The binder, an antibody Fv, covers a patch of bacterial L-fucose mutarotase made up of a helix bearing a tryptophan, the neighboring strands and a loop with a pair of threonines. Acidic side chains and lysines are scattered around this surface. All structures and binding outcomes described here are computed predictions, not experimental measurements.

Target sequence: MLKMQLIHPTILGVLGGAGHHSKVLIADGNYPASSKIGPQAELLHLNLMPGLVTCNQVLQALISAVPLEAVNTMMYETTGPYALTEDPPVWDEYRQSMQDGGLEIGLEPIEKWAFYEAVATPDHVLTIQTADQQRFANILLTIGVRMD

Starting design: VH: EVQLQESGPSLVKPSQTLSLTCSVTGDSVSTKFWSWIRKFPGNKLEYMGYIFFDGHTGYHPSLKSRISITRDTSKNQYYLQLNSVTTEDTATYYCASQQRRVWGAGTTVTVSS VL: DIVLTQSPATLSVTPGDSVSLSCRASQSVESSLHWYQQKSHESPRLLIKYTVLRQSGIPSRFSGSGSGTDFTLSINSVETEDFGMYFCQQSDEPPVTFGGGTKLEIK

Predicted structure:
Amino acid sequence: MLKMQLIHPTILGVLGGAGHHSKVLIADGNYPASSKIGPQAELLHLNLMPGLVTCNQVLQALISAVPLEAVNTMMYETTGPYALTEDPPVWDEYRQSMQDGGLEIGLEPIEKWAFYEAVATPDHVLTIQTADQQRFANILLTIGVRMD
Amino acid sequence: EVQLQESGPSLVKPSQTLSLTCSVTGDSVSTKFWSWIRKFPGNKLEYMGYIFFDGHTGYHPSLKSRISITRDTSKNQYYLQLNSVTTEDTATYYCASQQRRVWGAGTTVTVSS
Amino acid sequence: DIVLTQSPATLSVTPGDSVSLSCRASQSVESSLHWYQQKSHESPRLLIKYTVLRQSGIPSRFSGSGSGTDFTLSINSVETEDFGMYFCQQSDEPPVTFGGGTKLEIK
């Protein structure tokens, strides 16, 4: 077994070929991963059963493995049947994981259309489909520059 | 706190290229969503386009044949280039952070001979 | 392109009045509708984002409502500093578009 948090062989293989500005999507259980994927991206299913694996668990593993320059969530609806009156609680879990991992960047929500545009580009290299049941748990990661 | 400031010529002749610079402080042009917006005489606003943090751009359909938005991450600046201007391009031009919804002070450009 | 129609074009009111400004979209923009104030010689200032979320530092007399195609900015008890132009903006689909504006002026 590898001595680091990220041990998944396919994820390691994809990240080994990734570089500055490469995008990795961590998709919650509601994300339309089969139709919202970049032309160069691999789709990996980690959805074993409802709630396993979570988006935050995947985030923690990726934080340990690659430099990140952006961590984006998808903006939620404020009216209608799926509306939220405050940020999704899971976003606080992400902020904690980012802080624990020593990231100096903050969690930045972006508009739904902008999120989809970002994952349609050739820079999108990987979608990791989870079974996270929390609403608006999708995370878009942008790989930065290793400075050590 | 993010701040944006436009700079460039206040007068451009018809058929020339309008070139504007947006200088950004308090945030990085390589990590956010940056746009150009203009306000015509008569208070009509037009969203001209954007540059994404990965460098790709999107433009208003009526402008896409003559607009270019670029950036220089080492100077923390992004740019508007509008080719073949006419008097109808006379406006106040703003740069803006799309994610923060904060605008620069604006720069008025007149297109006349 | 999504067309935003603001009405009325001009509202003349006395300080202390309560007013409502309308923005109607040519198709649903869900909740991705934002309101800006612009005073003479100033850049636009964000008041309300995503239909109902008041921006930090904006007085509570400003509120937003609506969904889909019909949106309202309400100002309870207009103050003298509230006079100026008001614009709605949609960010649901590119291109991002603005309404034609409503001028709030003193009666």

Numbering runs sequentially along each chain rather than by an antibody scheme. Binder residues are marked heavy or light, and all others belong to the target.

At the start, heavy Phe33, heavy Tyr50 and light Pro94 gather around Trp113. Heavy Lys32 and heavy Arg100 form salt bridges with Glu108, and heavy Arg101 with Glu111. Heavy CDR2 reaches toward Lys23, while light CDR1 and CDR2 lie along the loop from Met75 to Thr79. Each mutant is made from, and compared with, the working design, meaning the best so far.

Light P94E, in CDR3, is disfavored by the calculation. The glutamate rests against Trp113 as the proline does, but it also brings a negative charge close to Glu117. Repulsion between the carboxylates is the likely cost, and the proline stays.

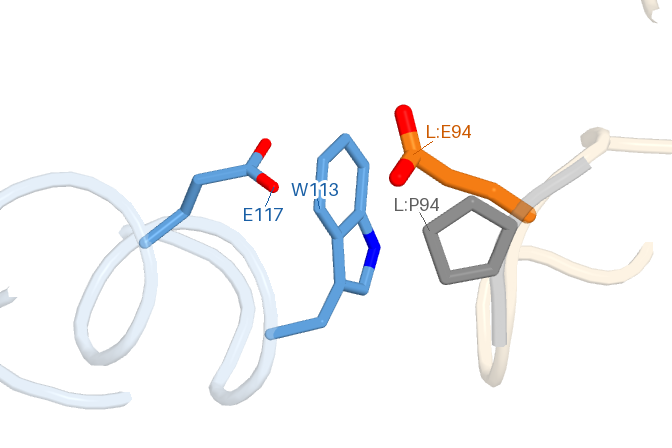
Light P94E beside target Trp113 and Glu117, with the old side chain in gray, the new one in orange and target residues in blue. Dashes in these pictures mark polar contacts in a single prediction; only those that persist from model to model count as bonds in the text.

Light E30Y, in CDR1, leaves the modelled interface about as good as before. The glutamate forms a salt bridge with Lys112 but sits near the like-charged Glu77, whereas tyrosine only grazes Glu77 and Thr79. Giving up an attraction and a repulsion together may cancel out. The substitution is not kept.

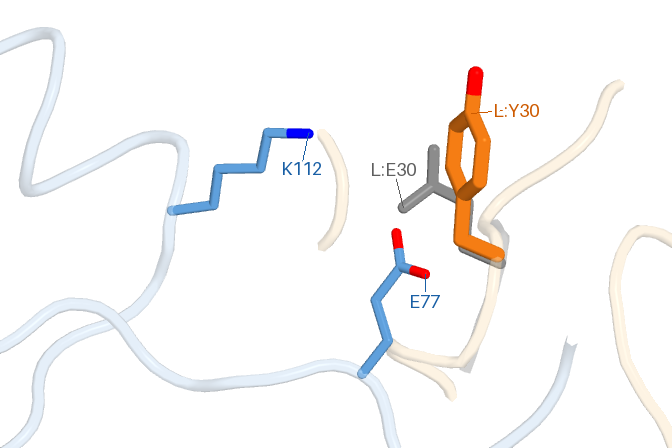
Light E30Y with target Glu77 and Lys112.

With light Y50W, in CDR2, predicted binding is essentially unchanged. Tryptophan preserves the packing against Met75 and the backbone hydrogen bond to Thr78, and it also reaches Glu111. Neither this nor added packing elsewhere brings an evident benefit, so the tyrosine remains.

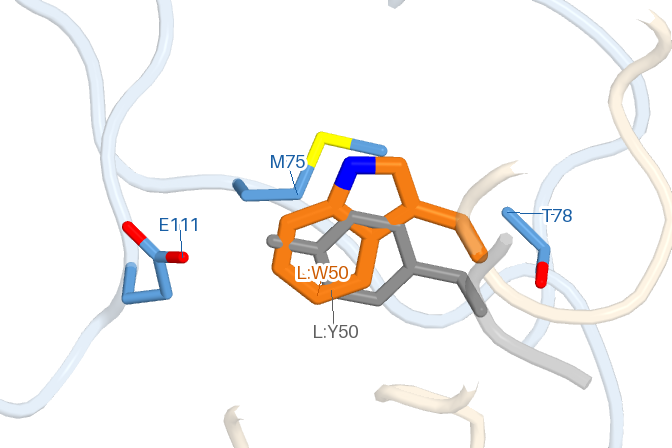
Light Y50W among target Met75, Thr78 and Glu111.

Heavy F33Y, in CDR1, is neither favored nor disfavored by the calculation. Either ring lies against Trp113 and Ala114, which suggests that the hydroxyl is tolerated but adds little. Nearby, heavy Phe52 gains contact with Trp113 and heavy Gln98 loses its hydrogen bond to Glu111. The working design keeps phenylalanine.

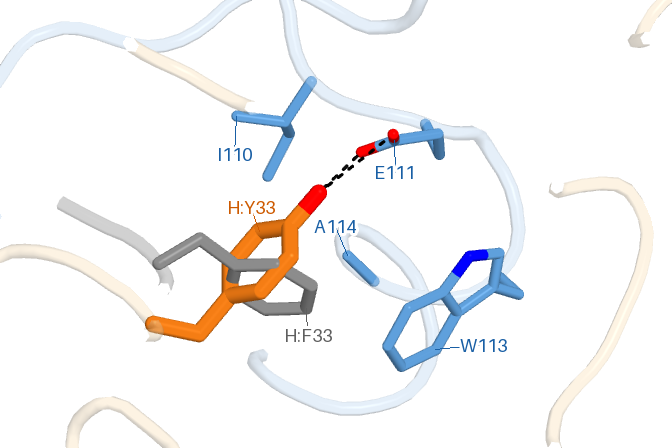
Heavy F33Y near target Ile110, Glu111, Trp113 and Ala114.

The heavy F52L mutant, altered in CDR2, is less likely to bind, by the model. Phenylalanine spans Ala114 and Ala118, a turn apart on the helix, while leucine reaches only Ala118. The small alanines probably leave a shallow surface that a broad ring covers better than a branched chain, and the ring is retained.

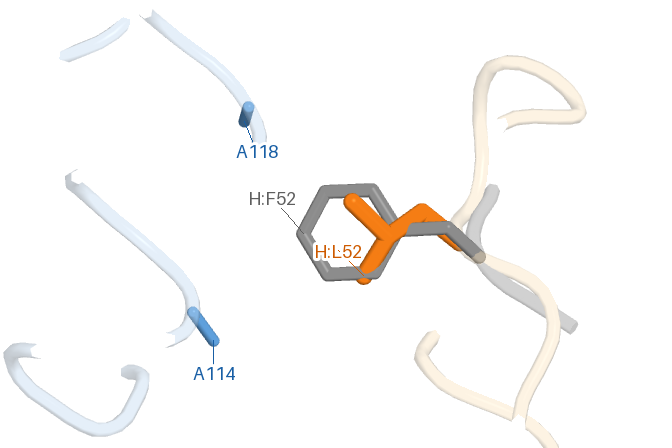
Heavy F52L facing target Ala114 and Ala118.

Heavy D54H, in the same loop, makes no appreciable difference to the prediction. Aspartate packs against Lys23 and forms a salt bridge with it, but also lies near Asp123. Histidine gives up both the pairing and the repulsion, merely brushing Ala118 and Asp123. The trade appears even, and it is not adopted.

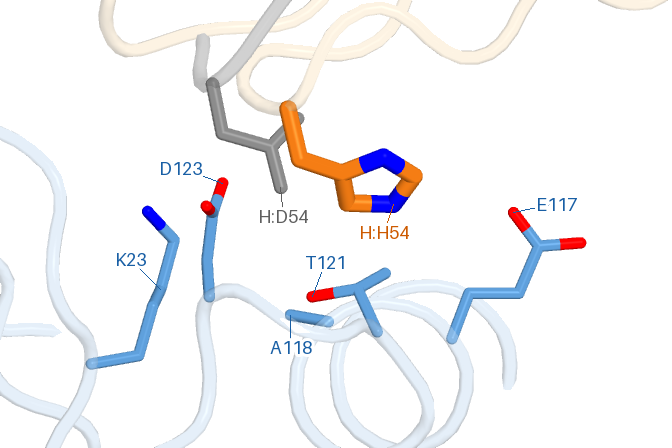
Heavy D54H with target Lys23, Ala118 and Asp123 among the surrounding residues.

For light P94F, the calculation shows no preference. Phenylalanine takes over the proline's contact with Trp113. Light Val96 now touches that tryptophan too and light Asp92 pairs with Lys112, while heavy Phe53 leaves Lys23. These shifts yield no net advantage, and the working design stands.

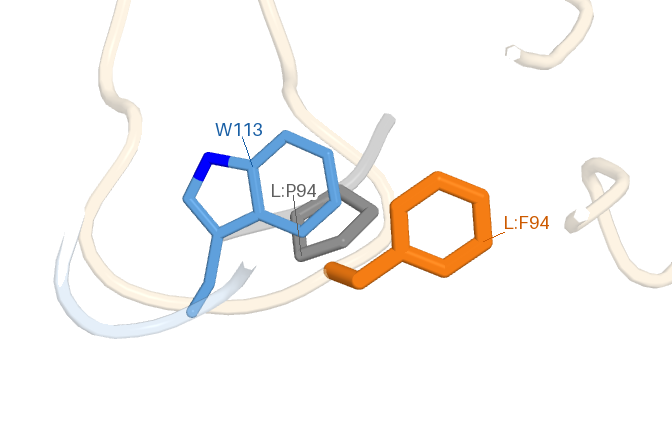
Light P94F next to target Trp113.

With light L53V, in CDR2, the modelled interface deteriorates. Leucine lies against Thr78, which the shorter valine scarcely reaches. Hydrogen bonds also rearrange, appearing from light Ser31 to Glu77 and from light Tyr50 to Glu111, and disappearing between heavy Gln98 and Glu111. Lost reach is the simplest explanation, and leucine stays.

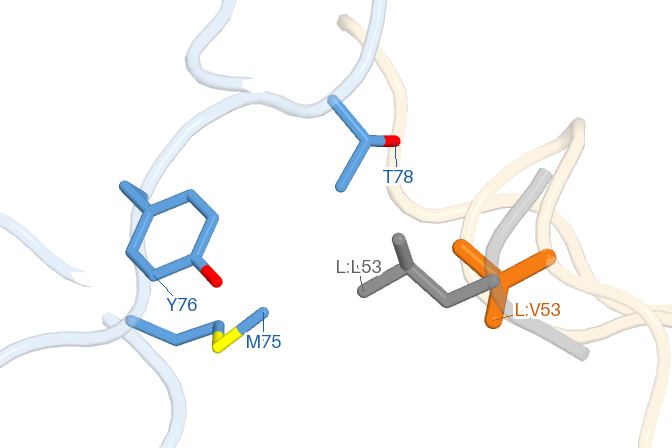
Light L53V alongside target Met75, Tyr76 and Thr78.

The light P94T mutant is about as likely to bind as the working design, by the model. Threonine maintains the contact with Trp113 and is not carried forward. Since proline, phenylalanine and threonine all serve here, the trouble with glutamate probably lies in its charge rather than in the loss of proline's rigidity.

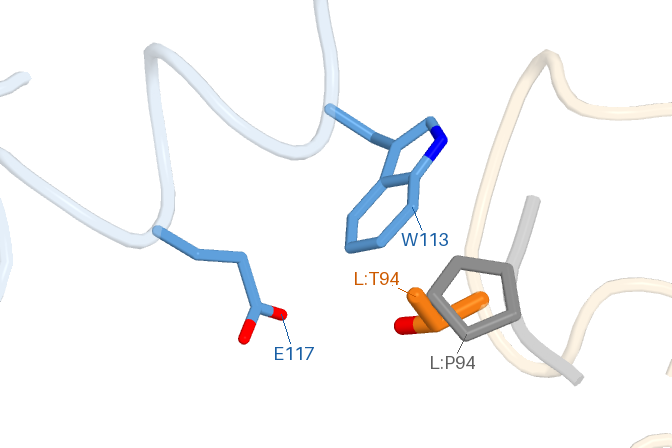
Light P94T with target Trp113 and Glu117.

Heavy F33Q is disfavored by the calculation. Where phenylalanine sits against Trp113 and Ala114, glutamine makes only glancing contact. Taken with the tolerance for tyrosine, this suggests that the site needs a flat aromatic face, which a flexible polar chain cannot supply. The substitution is dropped.

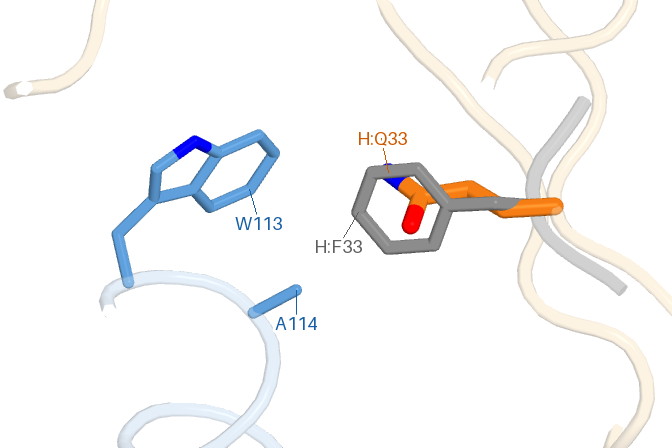
Heavy F33Q opposite target Trp113 and Ala114.

With light V96L, in CDR3, the modelled interface improves. Valine has no lasting contact with the target, but leucine, longer by a carbon, reaches Trp113. Heavy Phe33 also picks up contact with Ile110. Fuller nonpolar enclosure of the tryptophan plausibly accounts for the gain, and this mutant becomes the working design.

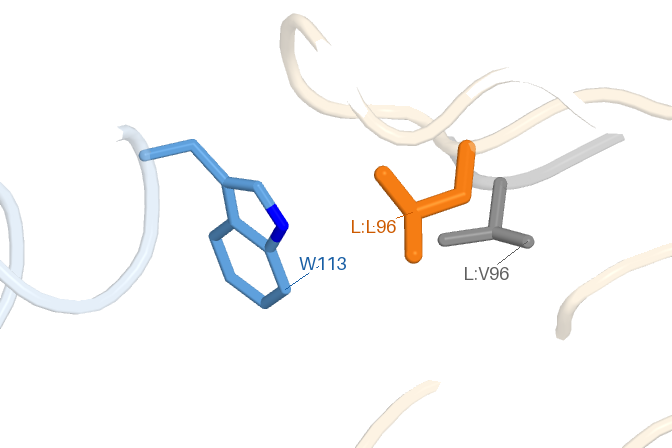
Light V96L beside target Trp113.

Heavy F53D, in CDR2, is favored by the calculation. In the working design the phenylalanine only skims Asn72 and Thr142, whereas aspartate forms a salt bridge with Lys23. That pairing seems to outweigh its closeness to Asp123. Among other shifts, heavy Phe33 exchanges Ile110 for Glu117 and heavy Gln99 gains a hydrogen bond to Glu108. The substitution is carried forward with light V96L.

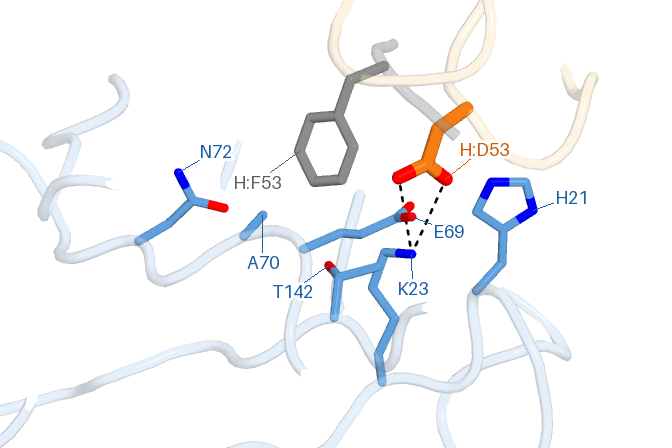
Heavy F53D amid target residues including Lys23, Glu69, Asn72 and Thr142.

Heavy D54G makes the design more likely to bind, by the model. By now heavy Asp54 has no salt bridge to Lys23, and it touches Thr121 while remaining close to Asp123. Glycine removes that charge and hardly contacts the target. Heavy Asp53 then packs against Lys23 and is no longer near Asp123, heavy His56 meets Thr121, and heavy Phe52 trades Lys23 and Ala118 for Glu117.

Unlike the earlier histidine, glycine sacrifices no salt bridge, so the relief from repulsion probably comes cheaply. Its flexibility may also help the loop settle. It joins the working design.

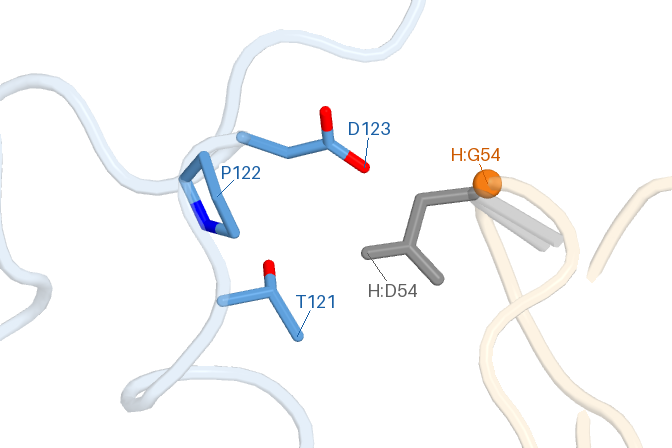
Heavy D54G near target Thr121, Pro122 and Asp123.

Light Y50R leaves predicted binding about level. Arginine keeps the tyrosine's contacts with Met75 and Thr78, adding salt bridges to Glu77 and Glu111 and a hydrogen bond to the backbone of Tyr76. The contacts do not explain the lack of gain, although stripping water from charged groups can offset their pairing. Tyrosine is retained.

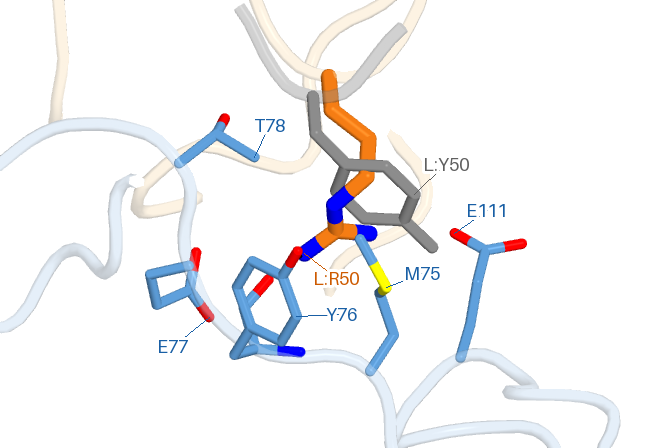
Light Y50R with target Met75, Tyr76, Glu77, Thr78 and Glu111.

With heavy D53Y, the modelled interface deteriorates. Tyrosine still lies against Lys23 and adds a hydrogen bond to Asn72, but the salt bridge is gone and heavy Phe33 loses contact with Glu117. A neutral hydrogen bond apparently cannot replace the charge pair, so aspartate stays.

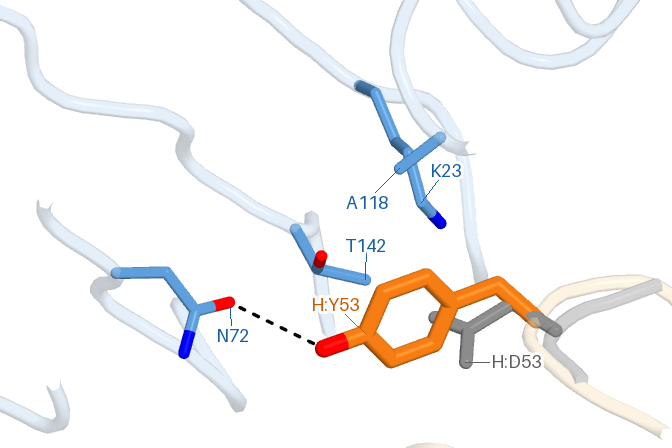
Heavy D53Y among target Lys23, Asn72, Ala118 and Thr142.

Heavy D53F, which restores the starting residue, is disfavored by the calculation. The ring contacts Lys23 and Ala118, yet the salt bridge and the contact between heavy Phe33 and Glu117 are again lost. Both aromatic mutants point to the negative charge as the useful feature here, and the working design is unchanged.

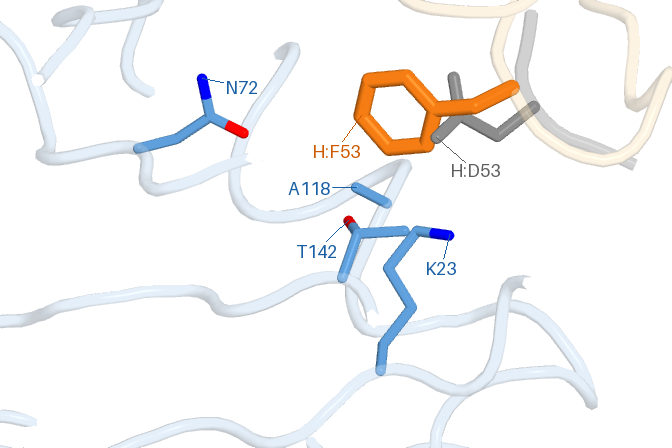
Heavy D53F with target Lys23, Asn72, Ala118 and Thr142.

The best design overall combines light V96L, heavy F53D and heavy D54G. The calculation favors it over the starting design by a wide margin, and its interface is predicted with confidence.

Final design: VH: EVQLQESGPSLVKPSQTLSLTCSVTGDSVSTKFWSWIRKFPGNKLEYMGYIFDGGHTGYHPSLKSRISITRDTSKNQYYLQLNSVTTEDTATYYCASQQRRVWGAGTTVTVSS VL: DIVLTQSPATLSVTPGDSVSLSCRASQSVESSLHWYQQKSHESPRLLIKYTVLRQSGIPSRFSGSGSGTDFTLSINSVETEDFGMYFCQQSDEPPLTFGGGTKLEIK

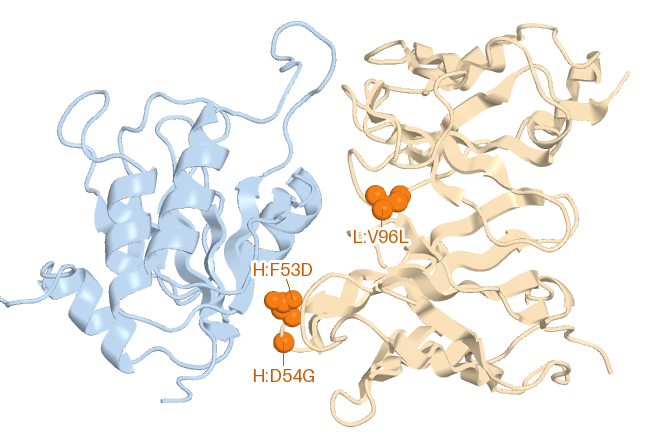
The whole final complex, with the target in pale blue, the binder in pale orange and the side chains that differ from the start as orange spheres.

Against this target, the predictions favor a nonpolar enclosure for Trp113, with phenylalanine or tyrosine at heavy 33 and leucine at light 96, alongside heavy Tyr50. Light 94 accepts proline, threonine or phenylalanine. The predictions also favor side chains large enough to reach their surfaces: phenylalanine over leucine at heavy 52 against the helix, and leucine over valine at light 53 against Thr78.

Near Lys23, the preferred arrangement is aspartate at heavy 53 with glycine at heavy 54, the glycine having been tried only beside that aspartate. The salt bridges from heavy Lys32 and heavy Arg100 to Glu108, and from heavy Arg101 to Glu111, are present in both the starting and final models, though no mutant tests their worth. Light 50 meets Met75 and Thr78 about equally well with tyrosine, tryptophan or arginine, so extra contacts alone do not promise better predicted binding.

The calculations argue against an acid at light 94 near Glu117, an unpaired acid at heavy 54 near Asp123, glutamine in place of the ring at heavy 33, and an aromatic residue in place of the aspartate that pairs with Lys23.